# Designing a minibinder for a DUF3168 domain-containing protein

The target is a DUF3168 domain-containing protein from Phycisphaerales.

Target sequence: MSAVVVRLANAVAAALNSEPLAPGLVAVREYMPLFDLGKIGADAQVIVSPGGLVVTPVSRSHAHFDFSVEISVQRRVSHEDTDQIDAMFGLVERIEDRLRQKELDSMPEAQWIGSEHEPFMPVEHLERMSVFTAVMTITYRVRRQTG

Starting binder sequence: RQYVFLASSPERKAQFLEFVLDVFRERIAAAPPGERARLERLARGAERFYDEFRSGRANDESYKRFYDIMKAFQ

Predicted structure:
Amino acid sequence: MSAVVVRLANAVAAALNSEPLAPGLVAVREYMPLFDLGKIGADAQVIVSPGGLVVTPVSRSHAHFDFSVEISVQRRVSHEDTDQIDAMFGLVERIEDRLRQKELDSMPEAQWIGSEHEPFMPVEHLERMSVFTAVMTITYRVRRQTG
Amino acid sequence: RQYVFLASSPERKAQFLEFVLDVFRERIAAAPPGERARLERLARGAERFYDEFRSGRANDESYKRFYDIMKAFQ
């Protein structure tokens, strides 16, 4: 039985792959959002990693379990190519739209409760390494854990 | 910096690192004897990186070593 946050990351990756985000793009689940910027290629990549857990007591016998995942969106692009940069912002928006307020087919007990974007695009990645980078944190509440 | 650790905040980075150390501990505890020594070496490297990270002393080489550790772990 996999840890809940790992099941969540897998479920989010599966949701992102339920239909193409872009031609040939497949979201991949990994343990860490750790990257070699020199190896980021001309094709966009989307990595879903397990995040944290926040537990909030509701009563003596119940608590909210808020699990998060980190989604990293990266592609090699020239900082002067505004069309490609705009397209990457579009991809980020499509990812958020697909997850916002939706059930995860493979983990319906997880309820979407929010997203965070900070930092949204590190300028030094784009200007110094020609890599577009966006990071978002998506939080799900799992009220009843069966395993 | 070529090797980067992405998260939405420094607090999230620390949470990721604590999570990673917990995963190492669990896998080491469940590991067959032939794998335990390898996993323990990787875990010590990850712990060293976390110490360097939280003290503000992690440099490019620290990040590269951590990248290599996590690729070997996965």
């Amino acid at each position: 039985m996999s840890a809940v946050v790992v099941r969540l990351a897998n479920a989010v990756a599966a949701a992102l792959n339920s239909e193409p985000l872009a031609p040939g793009l497949v979201a991949v689940r990994e343990y860490m959002p750790l990257f070699d910027l020199g190896k980021i290629g001309a094709d966009a990549q989307v990595i879903v990693s397990p995040g944290g857990l926040v537990v909030t007591p509701v009563s003596r016998s119940h608590a909210h379990f808020d699990f998060s995942v980190e989604i990293s969106v990266q592609r090699r692009v020239s900082h002067e190519d505004t069309d490609q940069i705009d397209a990457m912002f579009g991809l980020v928006e499509r990812i958020e739209d697909r997850l916002r307020q939706k059930e995860l087919d493979s983990m319906p007990e997880a309820q979407w409760i929010g997203s965070e974007h900070e930092p949204f695009m590190p300028v030094e990645h784009l200007e110094r390494m020609s890599v577009f980078t966006a990071v978002m944190t998506i939080t799900y509440r799992v009220r009843r854990q069966t395993g | 910096r070529q090797y980067v650790f992405l998260a939405s905040s420094p607090e999230r980075k620390a949470q990721f690192l604590e999570f990673v150390l917990d995963v190492f501990r669990e896998r080491i505890a469940a590991a067959p004897p032939g794998e335990r020594a390898r996993l323990e070496r990787l875990a010590r490297g990850a712990e060293r990186f976390y110490d360097e990270f939280r003290s503000g002393r992690a440099n490019d080489e620290s990040y590269k070593r951590f990248y290599d550790i996590m690729k070997a772990f996965q």

All structures and outcomes described here come from computation, not from experimental measurement.

1. What does V4F, in the binder's first strand, do to the starting design? It is predicted to bind worse. Phenylalanine is much bulkier than Val4, but neither version settles into a reliable position on the target, so contacts cannot explain the difference. The starting design remains the reference, meaning the best design so far, on which each new one is built.

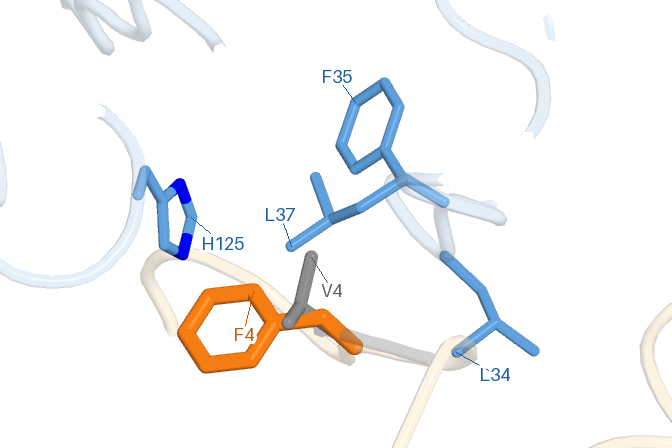
V4F is shown with target residues Leu34, Phe35, Leu37 and His125, with the old side chain in gray, the new one in orange and the target's residues in blue. The close-ups each come from a single predicted structure, whose polar contacts are dashed; only those that persist from model to model count as bonds in the text.

2. What happens when L6A shortens a binder loop residue? The calculation disfavors it. Alanine gives up most of the hydrophobic surface of Leu6, but the binder's placement is uncertain both before and after, so no particular interaction can be blamed.

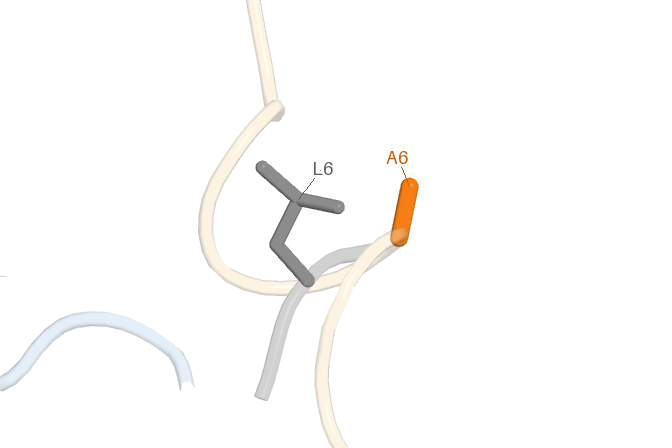
L6A is shown with the old binder laid onto the new pose and no target residue close enough to draw.

3. How do V4M and L6F fare together? The pair underperforms in silico. Both binder positions stay hydrophobic and grow larger, yet the model still finds no dependable way to dock the two proteins. The reference is unchanged.

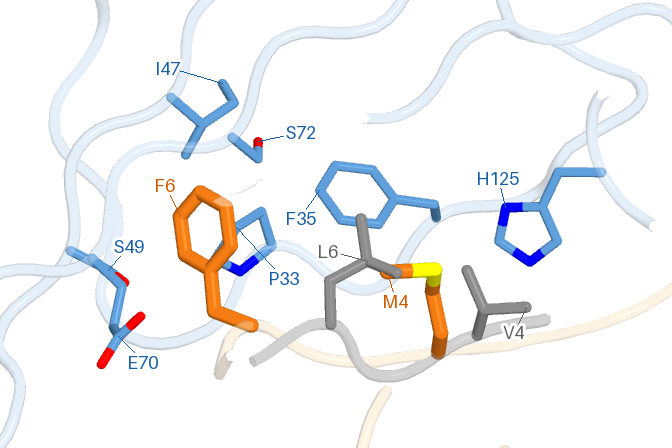
V4M and L6F are shown with target residues including Pro33, Phe35, Glu70 and His125.

4. What about the binder loop mutations Q2L and A7F? They come out behind in the prediction. Replacing polar Gln2 and small Ala7 adds hydrophobic surface, which generally pays only when it has a matching surface to bury against. No trustworthy complex emerges to show what happens here.

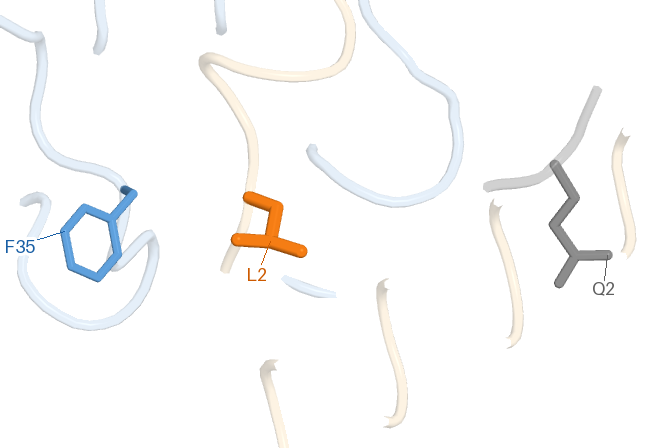
Q2L is shown near the target's Phe35, with the old binder laid onto the new pose.

5. What comes of combining L6A, F16K and F53V? This design is predicted to bind better and becomes the reference. The binder now has a well-defined position. Its Ala6 forms a backbone-to-backbone hydrogen bond with the target's Pro33 and rests against Phe35. Lys16, in the binder's first helix, lies along the target's Met32, donates a hydrogen bond to the backbone of Pro50 and forms a salt bridge with Glu70. Val53, in its second helix, makes no lasting target contact. Lysine plausibly suits this acidic spot better than phenylalanine, and L6A alone was disfavored, but the gain can only be assigned to the combination.

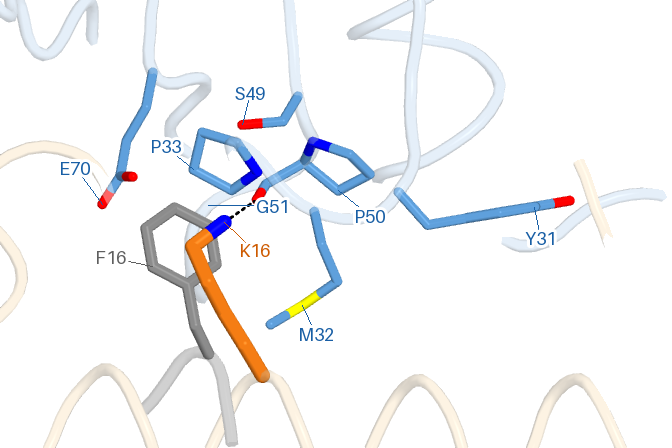
F16K is shown with target residues including Met32, Pro33, Pro50 and Glu70.

6. Does E35A, in the binder's second helix, make a difference? The prediction is essentially unchanged. Neither Glu35 nor the alanine consistently touches the target, which probably explains why removing the charge matters so little. The mutation is not carried forward.

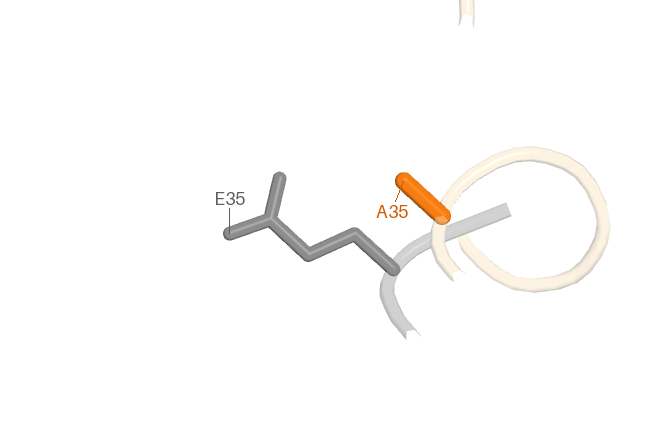
E35A is shown with no target residue close enough to draw.

7. How does D68E, which lengthens an acidic side chain in the binder's third helix, compare? It is a predicted gain and joins the reference. Neither Asp68 nor Glu68 holds a contact with the target. Elsewhere, binder Val20 now meets target Pro33, while binder Lys71 comes near the similarly charged target Lys39. The benefit may be indirect, as these mixed changes do not clearly explain it.

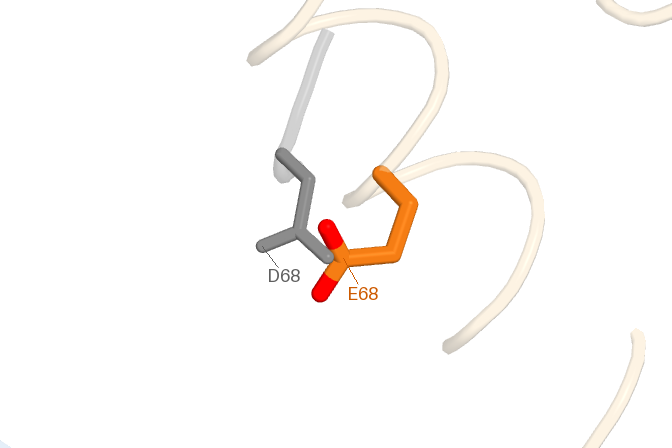
D68E is shown without target residues, since none lies nearby.

8. What if R12W in the binder's first helix is paired with K71N in its third? The result is a large predicted loss. In the reference, binder Arg12 forms salt bridges with the target's Glu116 and Glu118 and a hydrogen bond with Thr137, while binder Lys71 sits near target Lys39. After the mutations, the complex can no longer be placed reliably. Tryptophan cannot replace arginine's charge pairing, making it the likelier cause, though the two mutations are not separated.

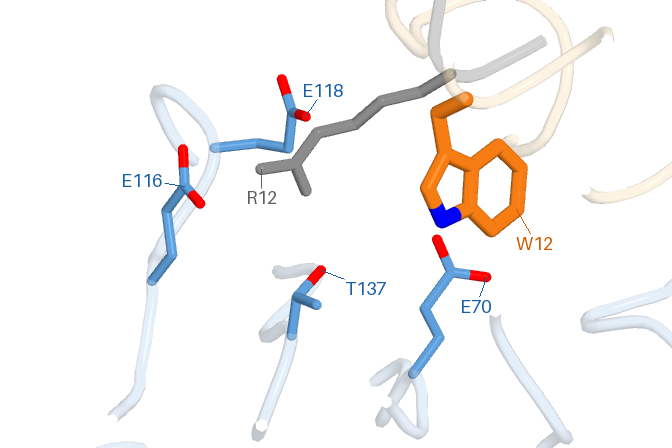
R12W is shown with target residues Glu70, Glu116, Glu118 and Thr137.

9. Where do Q15E and F66L take the design? It comes out ahead in the prediction, and both mutations are kept. Position 15, in the binder's first helix, has no persistent target contact either way. In its third helix, Phe66 touches the target's Pro33 and Leu34, whereas Leu66 touches only Leu34. Binder Phe5 gains contact with target Met32, and binder Ala6 again shows its backbone hydrogen bond to target Pro33, now nestling against it too. In exchange, the binder's Gln2, Arg12 and Phe19 lose contact with the target's Asp36, Glu116 and Tyr31, respectively. The smaller leucine may let the binder's strand settle closer, but neither mutation is tested alone.

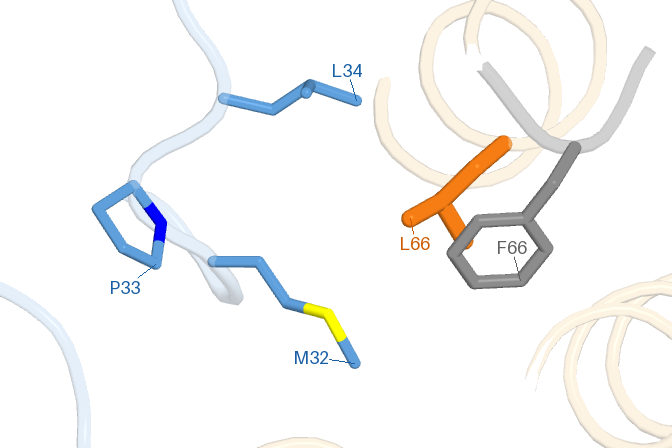
F66L is shown with target residues Met32, Pro33 and Leu34.

10. What is the effect of R12E and R27K, both in the binder's first helix? The design is predicted to bind far worse. Arg12 pairs with the target's Glu70 and Glu118 in the reference, but Glu12 puts a negative charge beside Glu118. Binder Arg27 hydrogen-bonds to target Tyr31, which Lys27 only grazes. Binder Ser8 also loses its hydrogen bonds to target Glu118, and binder Ala6 leaves target Phe35. Charge repulsion is a likely cause, although R27K may contribute.

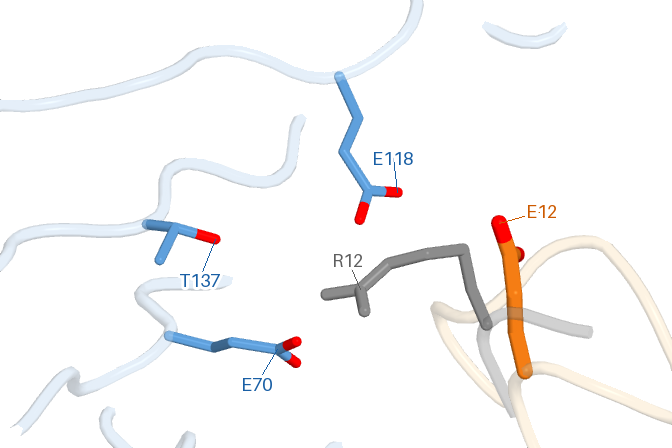
R12E is shown with target residues Glu70, Glu118 and Thr137.

11. How does the binder's first helix respond to L17N? The calculation strongly disfavors it. Leu17 lies against the target's Met32, and so does Asn17, so the contact pattern alone gives no explanation. Chemistry suggests one: a polar amide is a poor partner for methionine's hydrophobic side chain, and asparagine also supports a helix less well than leucine.

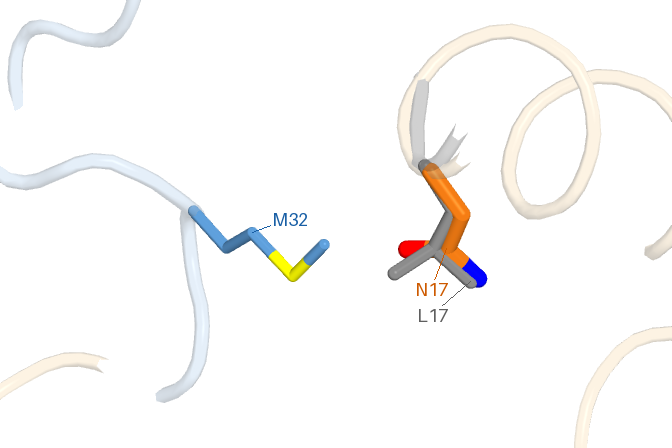
L17N is shown beside the target's Met32.

12. What do R12E, K16Q and K71P do together? They underperform by a wide margin in silico. Each removes a positive binder residue that pairs with target glutamate: Arg12 with Glu70 and Glu118, Lys16 with Glu70, and Lys71, in the current reference, with Glu30. The new design has no dependable docking position. Losing these salt bridges is a reasonable explanation, and proline may also disturb the third helix, but the individual shares are unknown.

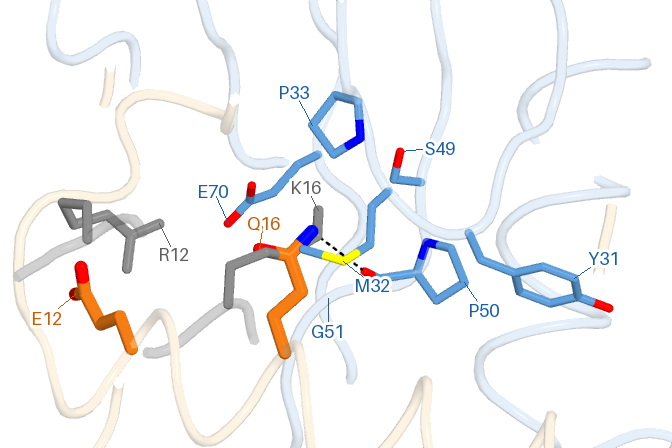
K16Q and R12E are shown with target residues including Met32, Pro33, Pro50 and Glu70.

13. And if binder Leu17 is exchanged for its isomer, through L17I? This design outperforms the reference in silico and replaces it. Ile17 keeps the contact with the target's Met32, and binder Leu66 now reaches that methionine as well. Isoleucine stays hydrophobic but branches closer to the backbone, which may let the side chains fit more snugly. Taken with L17N, this suggests that both hydrophobicity and shape matter here.

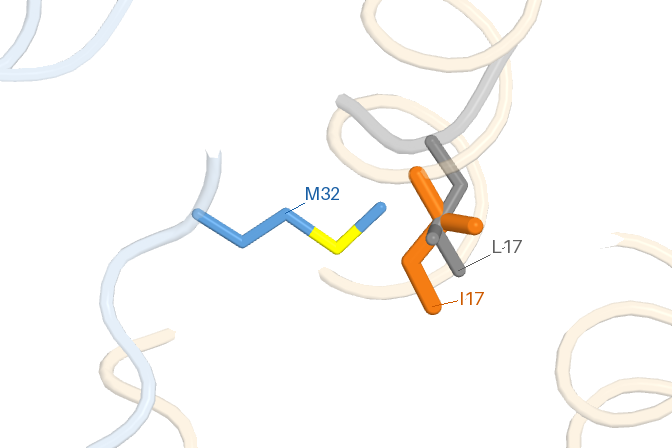
L17I is shown beside the target's Met32.

14. What follows from S8H, which puts a ring into a binder loop? It falls far behind in the prediction. Ser8 hydrogen-bonds to the target's Glu118 through both backbone and side chain, and sits against Glu118 and Met121. His8 still touches Glu118 and finds a hydrogen bond to target Glu70, but gives up the rest. Binder Lys16 trades its salt bridge to target Glu118 for hydrogen bonds to Ser49 and the Pro50 backbone, and binder Gln74 loses its bond to the target's Arg29 backbone. Histidine seems too large to preserve the network around Glu118.

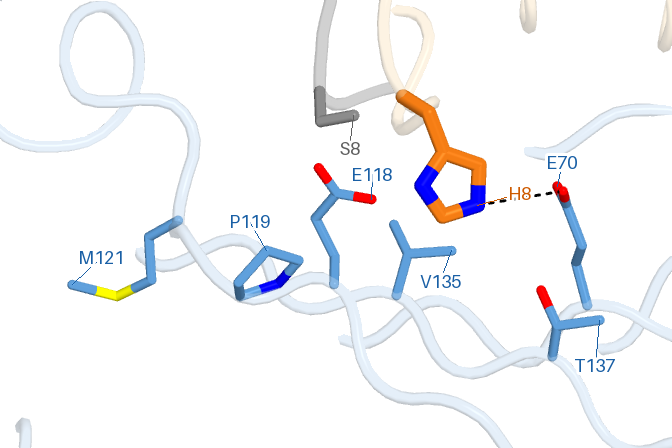
S8H is shown with target residues including Glu70, Glu118, Pro119 and Met121.

15. How does F19M, in the binder's first helix, turn out? It brings a large predicted loss. Phe19 covers the target's Val5, Pro50, Gly51 and Gly52, while Met19 reaches only the glycines. Binder Lys16 picks up contact with target Pro33, and binder Gln74 loses its hydrogen bond to the target's Arg29 backbone. Glycines leave a strand's backbone exposed, and a flat aromatic ring probably covers that surface better than a flexible chain does.

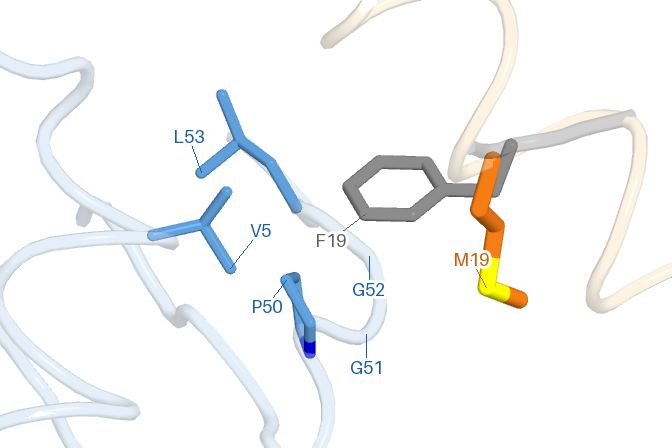
F19M is shown with target residues Val5, Pro50, Gly51, Gly52 and Leu53.

16. What does the binder make of R12E combined with F19V? The pair is heavily disfavored by the calculation. Glu12 again replaces the salt bridges of Arg12 with a like charge near target Glu118, and Val19 retains only target Gly51 from the patch that Phe19 covers. Binder Ser8 also loses its hold on Glu118. New contacts from binder Lys16 to the target's Pro33, Ser49 and Pro50 apparently cannot compensate. Repulsion and reduced packing may both contribute.

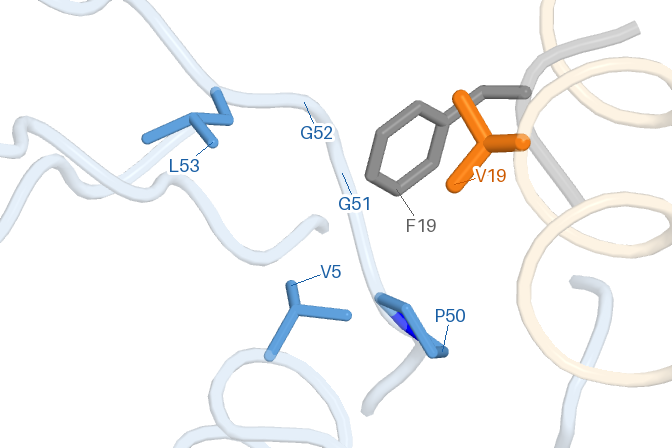
F19V is shown with target residues Val5, Pro50, Gly51, Gly52 and Leu53.

The best design overall is design 13, which carries L6A, Q15E, F16K, L17I, F53V, F66L and D68E. It is predicted to bind far better than the starting design, and its interface is modelled with confidence.

Final binder sequence: RQYVFAASSPERKAEKIEFVLDVFRERIAAAPPGERARLERLARGAERFYDEVRSGRANDESYKRLYEIMKAFQ

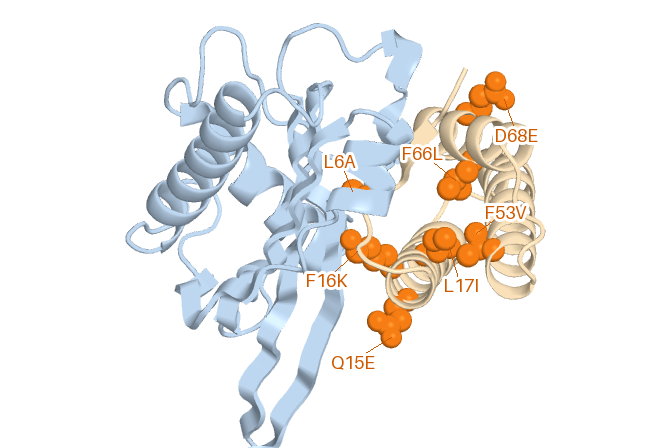
The whole final complex is shown with the target in pale blue, the binder in pale orange and the side chains that differ from the start as orange spheres.

The predictions favor a binder that meets the target's acidic patch, Glu70 and Glu118, with positive side chains at positions 12 and 16 and a small hydrogen-bonding serine at position 8. They also favor an aromatic ring at binder position 19, over the target's Pro50 to Gly52, and a branched hydrophobic residue at position 17, preferably isoleucine, against target Met32. The binder's Phe5, Val20, Leu66 and Met70 complete the cluster around that methionine.

Other modelled contacts are less directly tested. The binder's Gln2, Val4 and Ala6 pair backbone to backbone with the target's Leu37, Phe35 and Pro33. Target Tyr31 is surrounded by the binder's Val20, Val23, Phe24 and Phe73 and hydrogen-bonds to its Arg27, while binder Lys71 pairs with target Glu30.

The calculations argue against a bulky ring at binder position 8, a polar residue at 17 and the loss of the ring at 19. Every design that replaces Arg12 also falls far behind, though always alongside other mutations. Simply adding hydrophobic bulk near the starting binder's N-terminus is disfavored too. What the predictions reward is charge complementarity at the acidic patch together with closely fitted hydrophobic packing beside it.